# Mutations in a minibinder against a bacterial DUF2283 domain-containing protein

The target is a DUF2283 domain-containing protein from bacteria.

Target sequence: MKSTRLTYDPEGDILYITFGQSTPATGYQLSDQILLRVNPQTQQAAGLMLSNFSIHLQENYDLPLPGLNEEPETKAHLLHILQTAPVNHFLQLTEDQQDVSARLRHPTLQEALVG

Starting binder sequence: QELKATFEFDDKNLSHLYIFPANNQDAVELESDDGEVIRLLGVIRAKDSDGKYSVFALLSVKKGGKSSNKLVQVLESESEKISPSEVLRKAVSQ

Backbone model:
């Protein structure tokens, strides 16, 4: 049975997202504000850590992911994880040639909580 | 001092998860009788497989020049869509 857990730390302004049961995982620091955790046995997303979360909610801008280039042999796998569920429920990627950025996924008007 | 909020969803019951900012909406804040200014910073909304919603409001609470954030569950979400103003009002009244 899979579950997703959201934990918000107001002192750090950090949203922690855990996919499935909490297990040891490899951390990939994609940027100063985004850490992706991957289960080394299943090679599936185990979690996300999003720093400055309230700022991204208010301004929502593209954040470069230079960490993707630090391990070139894993880059394609990490991109696949980021572009599929469950991570793509939270992040939207933009690729400009070889540069990859992420922002919080904004729902369309038909998906949004709109008054 | 460090107050964390944790919410857990069963993936079978979580069919959609939306995060949207409040920054381009009407001013979405309230002032309480004791001088607190409470602003809605954003909403996390999840719909389970039964069509029931869980709604969480990220709030900024400002009093006396101090500001802190908190995440509050809006306990009774009856609508498929809910306005930011209604989210804020419900979150504060709980």
């Amino acid at each position: 049975m899979k579950s997703t857990r959201l934990t918000y730390d107001p002192e750090g302004d950090i949203l922690y997202i855990t996919f499935g049961q909490s297990t040891p995982a490899t951390g990939y620091q994609l940027s100063d504000q985004i850490l992706l955790r991957v289960n080394p046995q299943t090679q599936q997303a185990a979690g996300l850590m999003l720093s400055n979360f309230s700022i991204h909610l208010q301004e929502n801008y593209d954040l470069p992911l230079p960490g993707l280039n630090e391990e070139p042999e894993t880059k394609a796998h990490l991109l696949h994880i980021l572009q599929t569920a469950p991570v793509n429920h939270f992040l939207q990627l933009t690729e400009d040639q070889q540069d990859v950025s992420a922002r919080l996924r904004h729902p369309t008007l038909q998906e949004a909580l709109v008054g | 001092q460090e107050l964390k909020a944790t919410f857990e969803f069963d993936d079978k019951n979580l069919s959609h998860l939306y995060i949207f900012p409040a920054n381009n909406q009407d001013a979405v804040e309230l002032e309480s009788d004791d001088g607190e200014v409470i602003r809605l910073l954003g909403v996390i909304r999840a719909k389970d497989s039964d069509g029931k919603y869980s709604v969480f409001a990220l709030l900024s609470v400002k009093k006396g020049g101090k500001s802190s954030n908190k995440l509050v569950q809006v306990l009774e979400s009856e609508s498929e869509k809910i306005s930011p103003s209604e989210v804020l009002r419900k979150a504060v009244s709980q």

All structures and binding effects here are computed predictions, and experiments might show otherwise.

## Design 1: L3->I, E8->I and F20->Y

In the starting binder, the first incumbent, loop residue L3 grazes target Y8 and P10. E8, on strand 1, hydrogen-bonds to target S3 and lies against target R5, while F20, on strand 2, rests on target P107 and L113. Set against the incumbent, the triple variant is a weaker predicted binder and is dropped. It has no reliable docked structure, and the loss cannot be assigned to any one mutation.

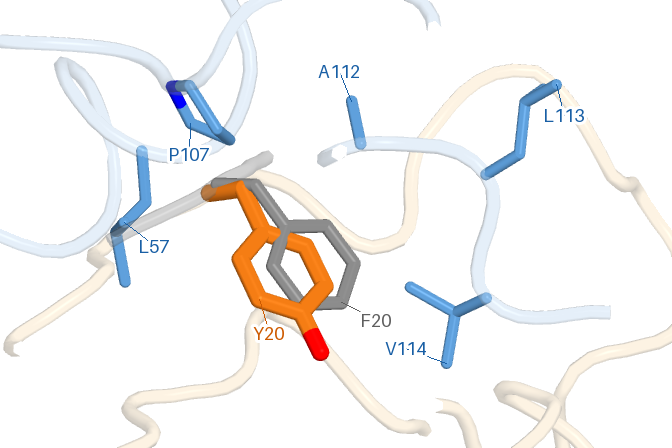
F20->Y, with the old side chain in gray, the new one in orange, and target residues including P107 and L113 in blue. Only one of the repeated predictions is pictured each time, with dashes for its possible hydrogen bonds; the description keeps to bonds found in a majority of the models.

## Design 2: G42->P

Binder G42, on strand 4, makes only faint contact with target L57. Carrying proline here, the binder is expected to attach less firmly, so glycine stays. The variant's placement is uncertain. Proline lacks an amide hydrogen and restricts the backbone, so it may distort the strand.

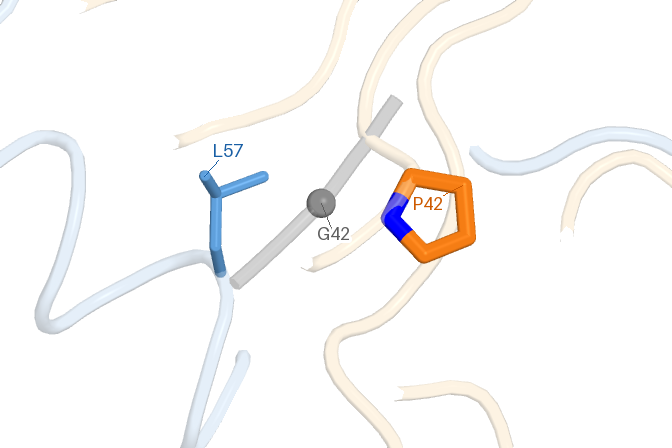
G42->P beside target L57.

## Design 3: K4->Y

Binder K4 sits in the loop before strand 1 and lies against target T7 and D9. After the change to tyrosine, the modelled interface is much less stable, and the mutation is discarded. No dependable binding mode emerges. A flexible, positive side chain probably suits the neighborhood of acidic target D9 better than a bulky ring.

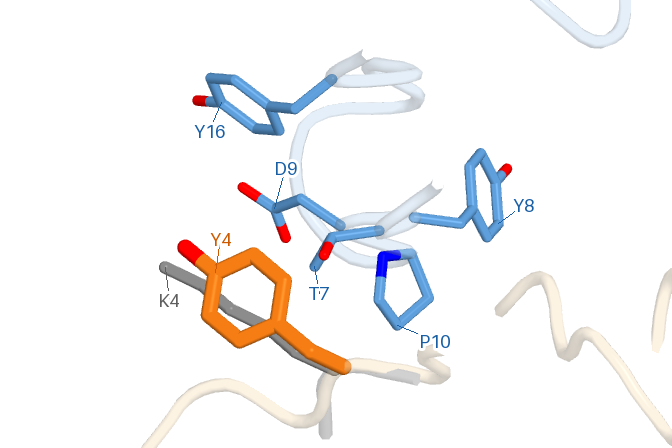
K4->Y with target T7, Y8, D9, P10 and Y16.

## Design 4: Q1->R

Q1, at the binder's N-terminus, has no lasting contact with the target. The arginine variant is predicted to bind about as well as the incumbent and is not adopted. R1 does form a salt bridge with target E11, but an ion pair at a presumably mobile, exposed chain end may barely repay the cost of ordering and desolvating it.

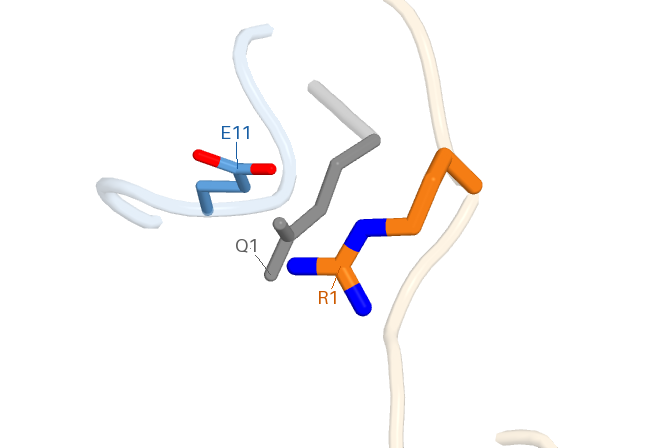
Q1->R beside target E11.

## Design 5: E8->H, F20->L and L71->Y

Binder E8 touches target S3 and R5, binder F20 meets target P107 and L113, and binder L71, on strand 6, leans on target Y8. With all three replaced, the binder is expected to attach far less firmly, and the incumbent stands. The complex cannot be modelled with confidence, so contacts do not reveal which mutation does the harm.

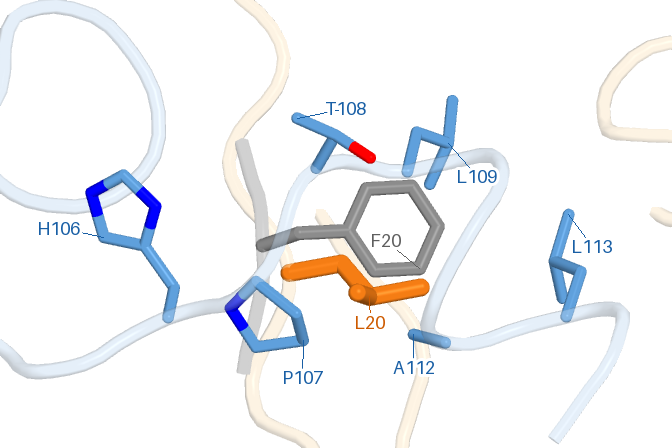
F20->L among target residues including H106, P107, A112 and L113.

## Design 6: D11->E, N69->M and K81->L

Binder D11, in the loop after strand 1, pairs backbones with target K2, touches target S3 and hydrogen-bonds to target T4. Binder N69, on strand 6, hydrogen-bonds to target Y8 and S54, and loop residue K81 brushes target A112 and V114. The predicted interface after these mutations is much less stable, and none is kept. No trustworthy pose results. Glutamate may overreach where aspartate fits, and methionine cannot reproduce asparagine's hydrogen bonds, but neither effect is isolated.

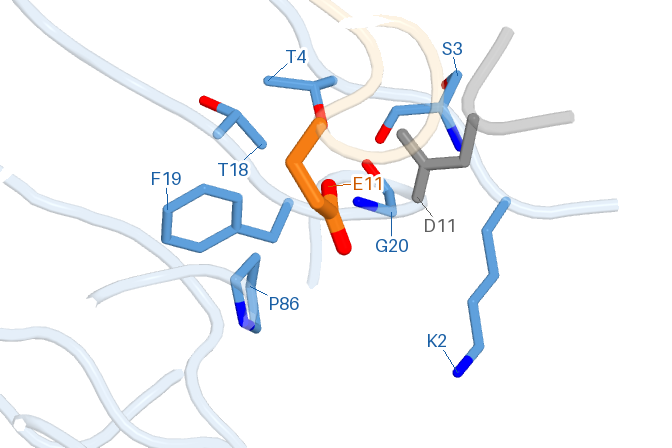
D11->E, with the variant overlaid on the earlier design's pose, near target K2, S3 and T4.

## Design 7: L17->V

Binder L17, on strand 2, rests against target F90. The valine variant is a stronger predicted binder than the incumbent and takes its place. V17 touches both H89 and F90 of the target. Its beta-branched side chain favors strand geometry, and its compact shape may fit these two rings more comfortably.

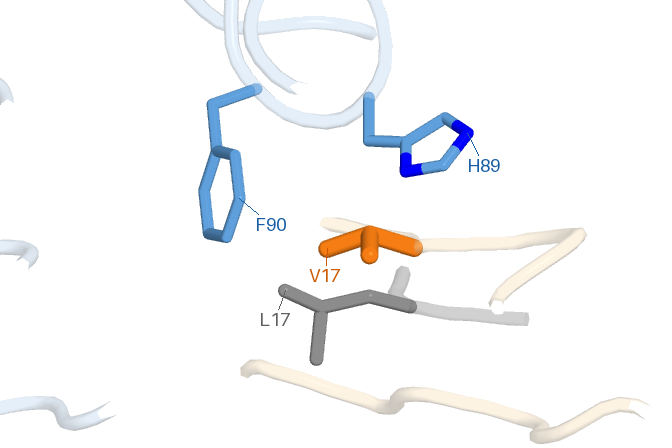
L17->V with target H89 and F90.

## Design 8: L3->F, F7->W and R45->G

In the new incumbent, L3 skims target P10, F7 on strand 1 shares a backbone hydrogen bond with target L6, and R45 on strand 4 just reaches target G115. Carrying the three mutations, the binder is predicted to hold far less firmly, so they are set aside. Its position on the target is unresolved. Crowding by the larger rings and loosening of a strand by glycine are both possible causes.

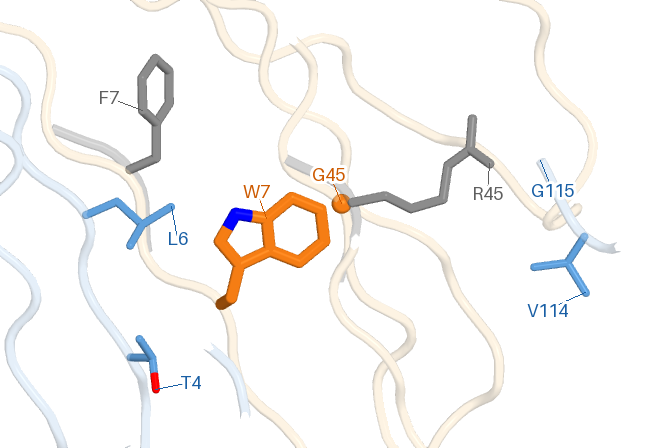
F7->W and R45->G, with the variant superposed on the earlier design's pose, alongside target T4, L6, V114 and G115.

## Design 9: F9->R

Binder F9, on strand 1, makes a backbone hydrogen bond with target T4 and nestles against target T4 and L6. With arginine, the computed interface is far less stable, and F9 is retained. The binder shifts, and R9 finds no steady partner. Binder K4 loses target T7 and D9, and binder A5 loses its backbone bond to target Y8. The phenyl ring seems to anchor the strand pairing in a way a charged side chain cannot.

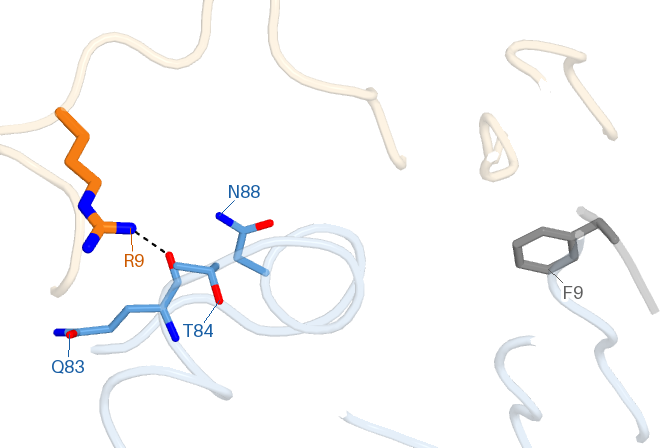
F9->R, with the old binder overlaid on the new pose, near target Q83, T84 and N88.

## Design 10: A5->Q, F7->H and A22->Y

On the binder's strand 1, A5 and F7 make backbone hydrogen bonds with target Y8 and L6, respectively. A22, on strand 2, has no persistent target contact. This variant is a stronger binder in the prediction, and all three mutations join V17 in the incumbent. Q5 and H7 keep the same backbone bonds, Y22 gains no steady contact, and binder I19 loses its contact with target L57. These contacts do not explain the gain, which belongs to the three mutations together.

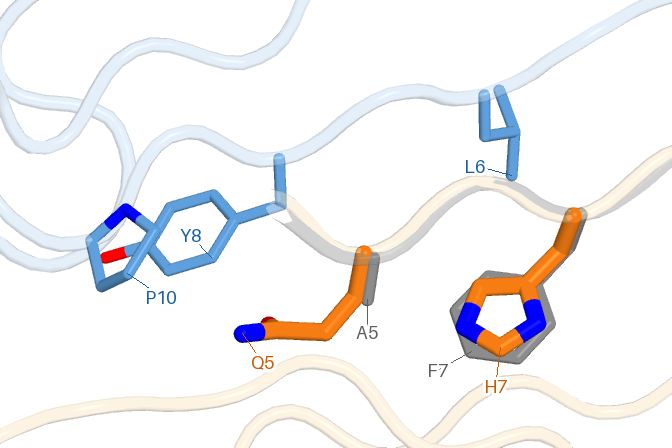
A5->Q and F7->H with target L6, Y8 and P10.

## Design 11: E2->L

E2, in the incumbent's N-terminal loop, lies against target P10 and E11 and hydrogen-bonds to the latter through its backbone. With leucine, the binder is expected to attach less firmly, and the mutation is dropped. L2 only grazes target E11. A hydrophobic side chain may find little to bury here, letting the loop drift from its contacts.

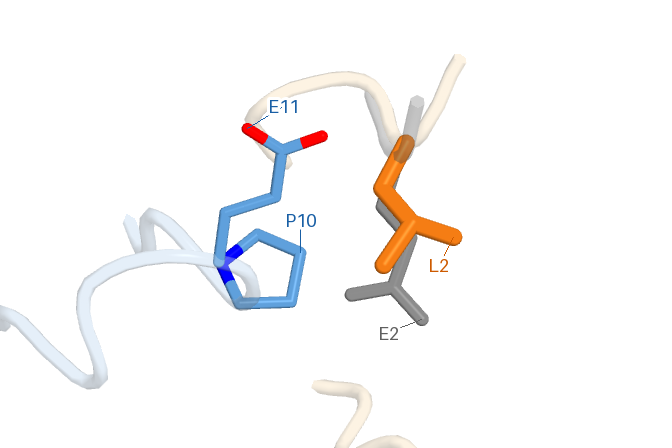
E2->L with target P10 and E11.

## Design 12: E2->Y

The same binder glutamate, next to target P10 and E11, now becomes tyrosine. The modelled interface is less stable than the incumbent's, so E2 remains. Y2 rests on target E11 but lacks the backbone hydrogen bond and the contact with target P10. A new backbone bond between binder I19 and target R105 does not compensate. Both replacements suggest that glutamate helps position this loop, despite the like charge nearby.

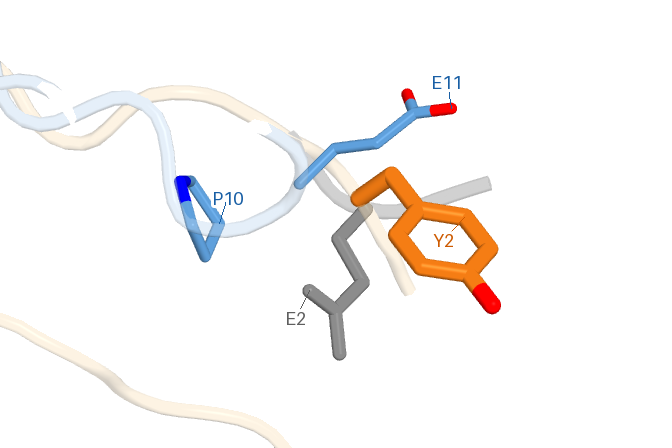
E2->Y with target P10 and E11.

## Design 13: L58->V

Binder L58, on strand 5, sits among target Y8, F53, S54 and L57. Compared with the incumbent, the valine variant is a weaker predicted binder and is not kept. V58 reaches only target F53 and L57, although binder N69 gains a hydrogen bond to target S54. Leucine's extra length is probably needed to span the target's strand and helix.

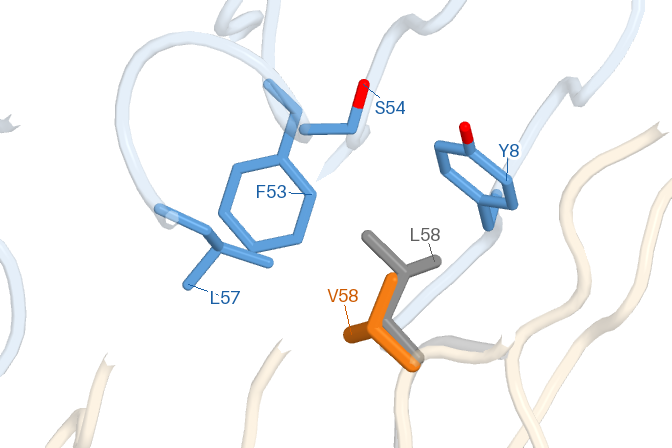
L58->V among target Y8, F53, S54 and L57.

## Design 14: F9->W

Tryptophan enlarges the ring of binder F9, which lies on target T4 and L6 and pairs backbones with the former. The binder is then expected to attach much less firmly, and phenylalanine stays. W9 still touches both residues, but its backbone bond is gone, as is the bond from binder D11 to the backbone of target T4. The bigger ring may wedge the chains apart. With the arginine result, this suggests that both size and nonpolar character matter.

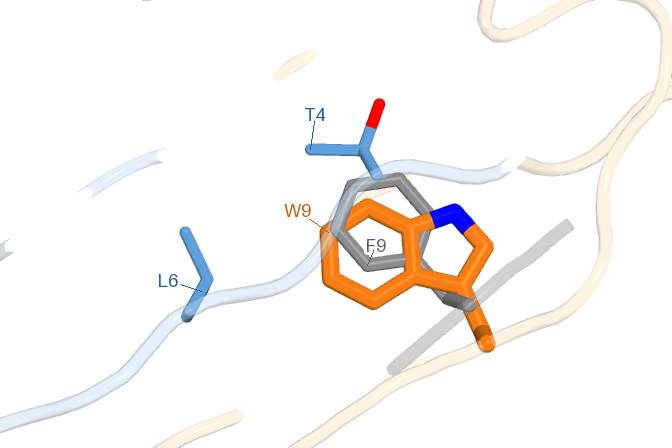
F9->W with target T4 and L6.

## Design 15: P21->G

Binder P21, on strand 2, presses against target Q58 and H106. After the change to glycine, the predicted interface is more stable, and this design becomes the incumbent. G21 only brushes target L57 and H106. Elsewhere, binder K4 gains contact with target Y8, while binder V17 loses a backbone hydrogen bond to target R105. Local contacts do not account for the improvement; removing a rigid proline may let the sheet settle more easily.

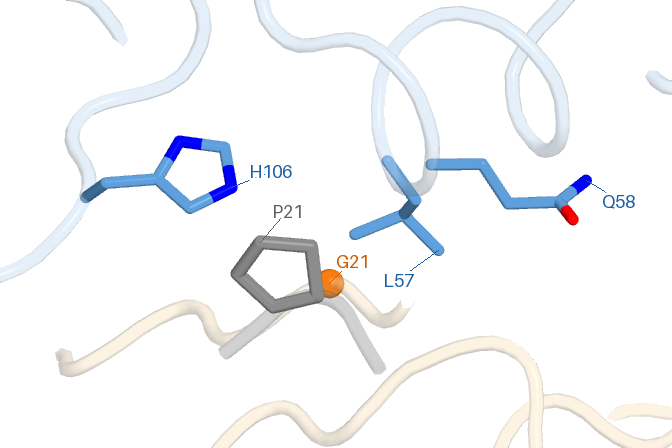
P21->G with target L57, Q58 and H106.

## Design 16: L71->M

Binder L71 leans on target Y8 from strand 6. Set against the incumbent, the methionine variant is a far weaker predicted binder and is discarded. M71 still touches target Y8, but other contacts rearrange. Binder L14 gains target T4, P86 and F90, while binder K4, V17 and F56 lose target Y8, H89 and L6, respectively. Leucine's branched shape may help seat the whole binder.

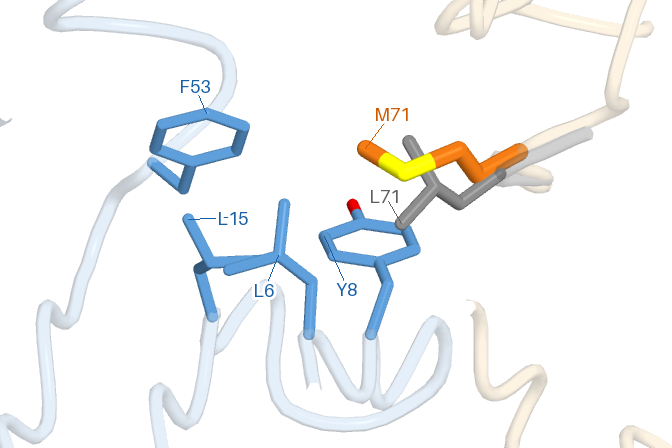
L71->M with target L6, Y8, L15 and F53.

## Design 17: D11->Y, V17->Y and N69->I

Binder D11 hydrogen-bonds to target K2 and T4, binder V17 meets target H89 and F90, and binder N69 hydrogen-bonds to target Y8. Carrying these mutations, the binder is expected to attach far less firmly, and the incumbent holds. Y11 merely skims target K2 and S3, and I69 touches target Y8 without a hydrogen bond. Y17 keeps valine's partners and adds a hydrogen bond to target T4, while binder I44 gains target L6 and F53. The lost polar bonds plausibly outweigh these additions, though the mutations' effects cannot be separated.

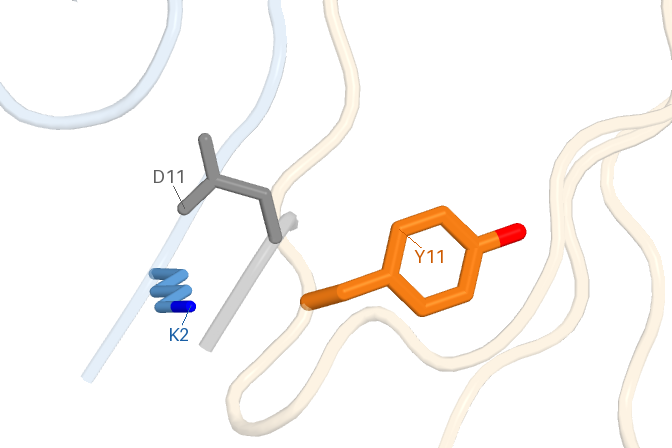
D11->Y beside target K2, with the old binder superposed on the new pose.

## The final design: A5->Q, F7->H, L17->V, P21->G and A22->Y

Design 15 is the best overall. It is predicted to bind far better than the starting binder, and its interface is modelled with confidence.

Final binder sequence: QELKQTHEFDDKNLSHVYIFGYNNQDAVELESDDGEVIRLLGVIRAKDSDGKYSVFALLSVKKGGKSSNKLVQVLESESEKISPSEVLRKAVSQ

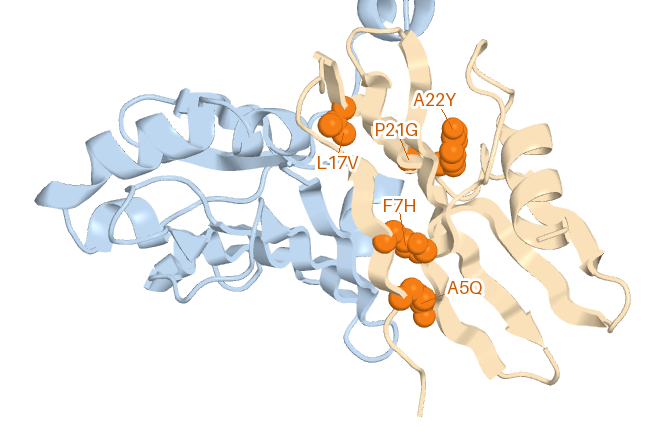
The final complex, with the target in pale blue, the binder in pale orange and the side chains that differ from the start as orange spheres.

## What the target wants from a binder

The predictions favor a binder strand that pairs with the target's N-terminal segment, with backbone hydrogen bonds from binder positions 5, 7, 9 and 11 to target Y8, L6, T4 and K2. Binder position 9 prefers phenylalanine to arginine or tryptophan. Glutamine at 5 and histidine at 7 preserve the pairing, though their benefit is seen only together with tyrosine at 22. In the preceding loop, binder E2 and K4 fare better than the hydrophobic or aromatic replacements tried.

Around target Y8 and the nearby helix, the predictions favor leucine at binder positions 58 and 71. On the binder's strand 2, they favor compact valine at 17, facing target H89 and F90, and glycine over proline at 21. The short hydrogen-bonding side chains of binder D11 and N69 and the ring of F20 also appear worth keeping, although they are changed only in combinations.

The changes to avoid, on these predictions, are proline at binder strand positions 21 and 42, extra bulk or charge at 9, and even conservative swaps for the leucines at 58 and 71. An added contact, such as a salt bridge at the chain end, does not by itself improve predicted binding.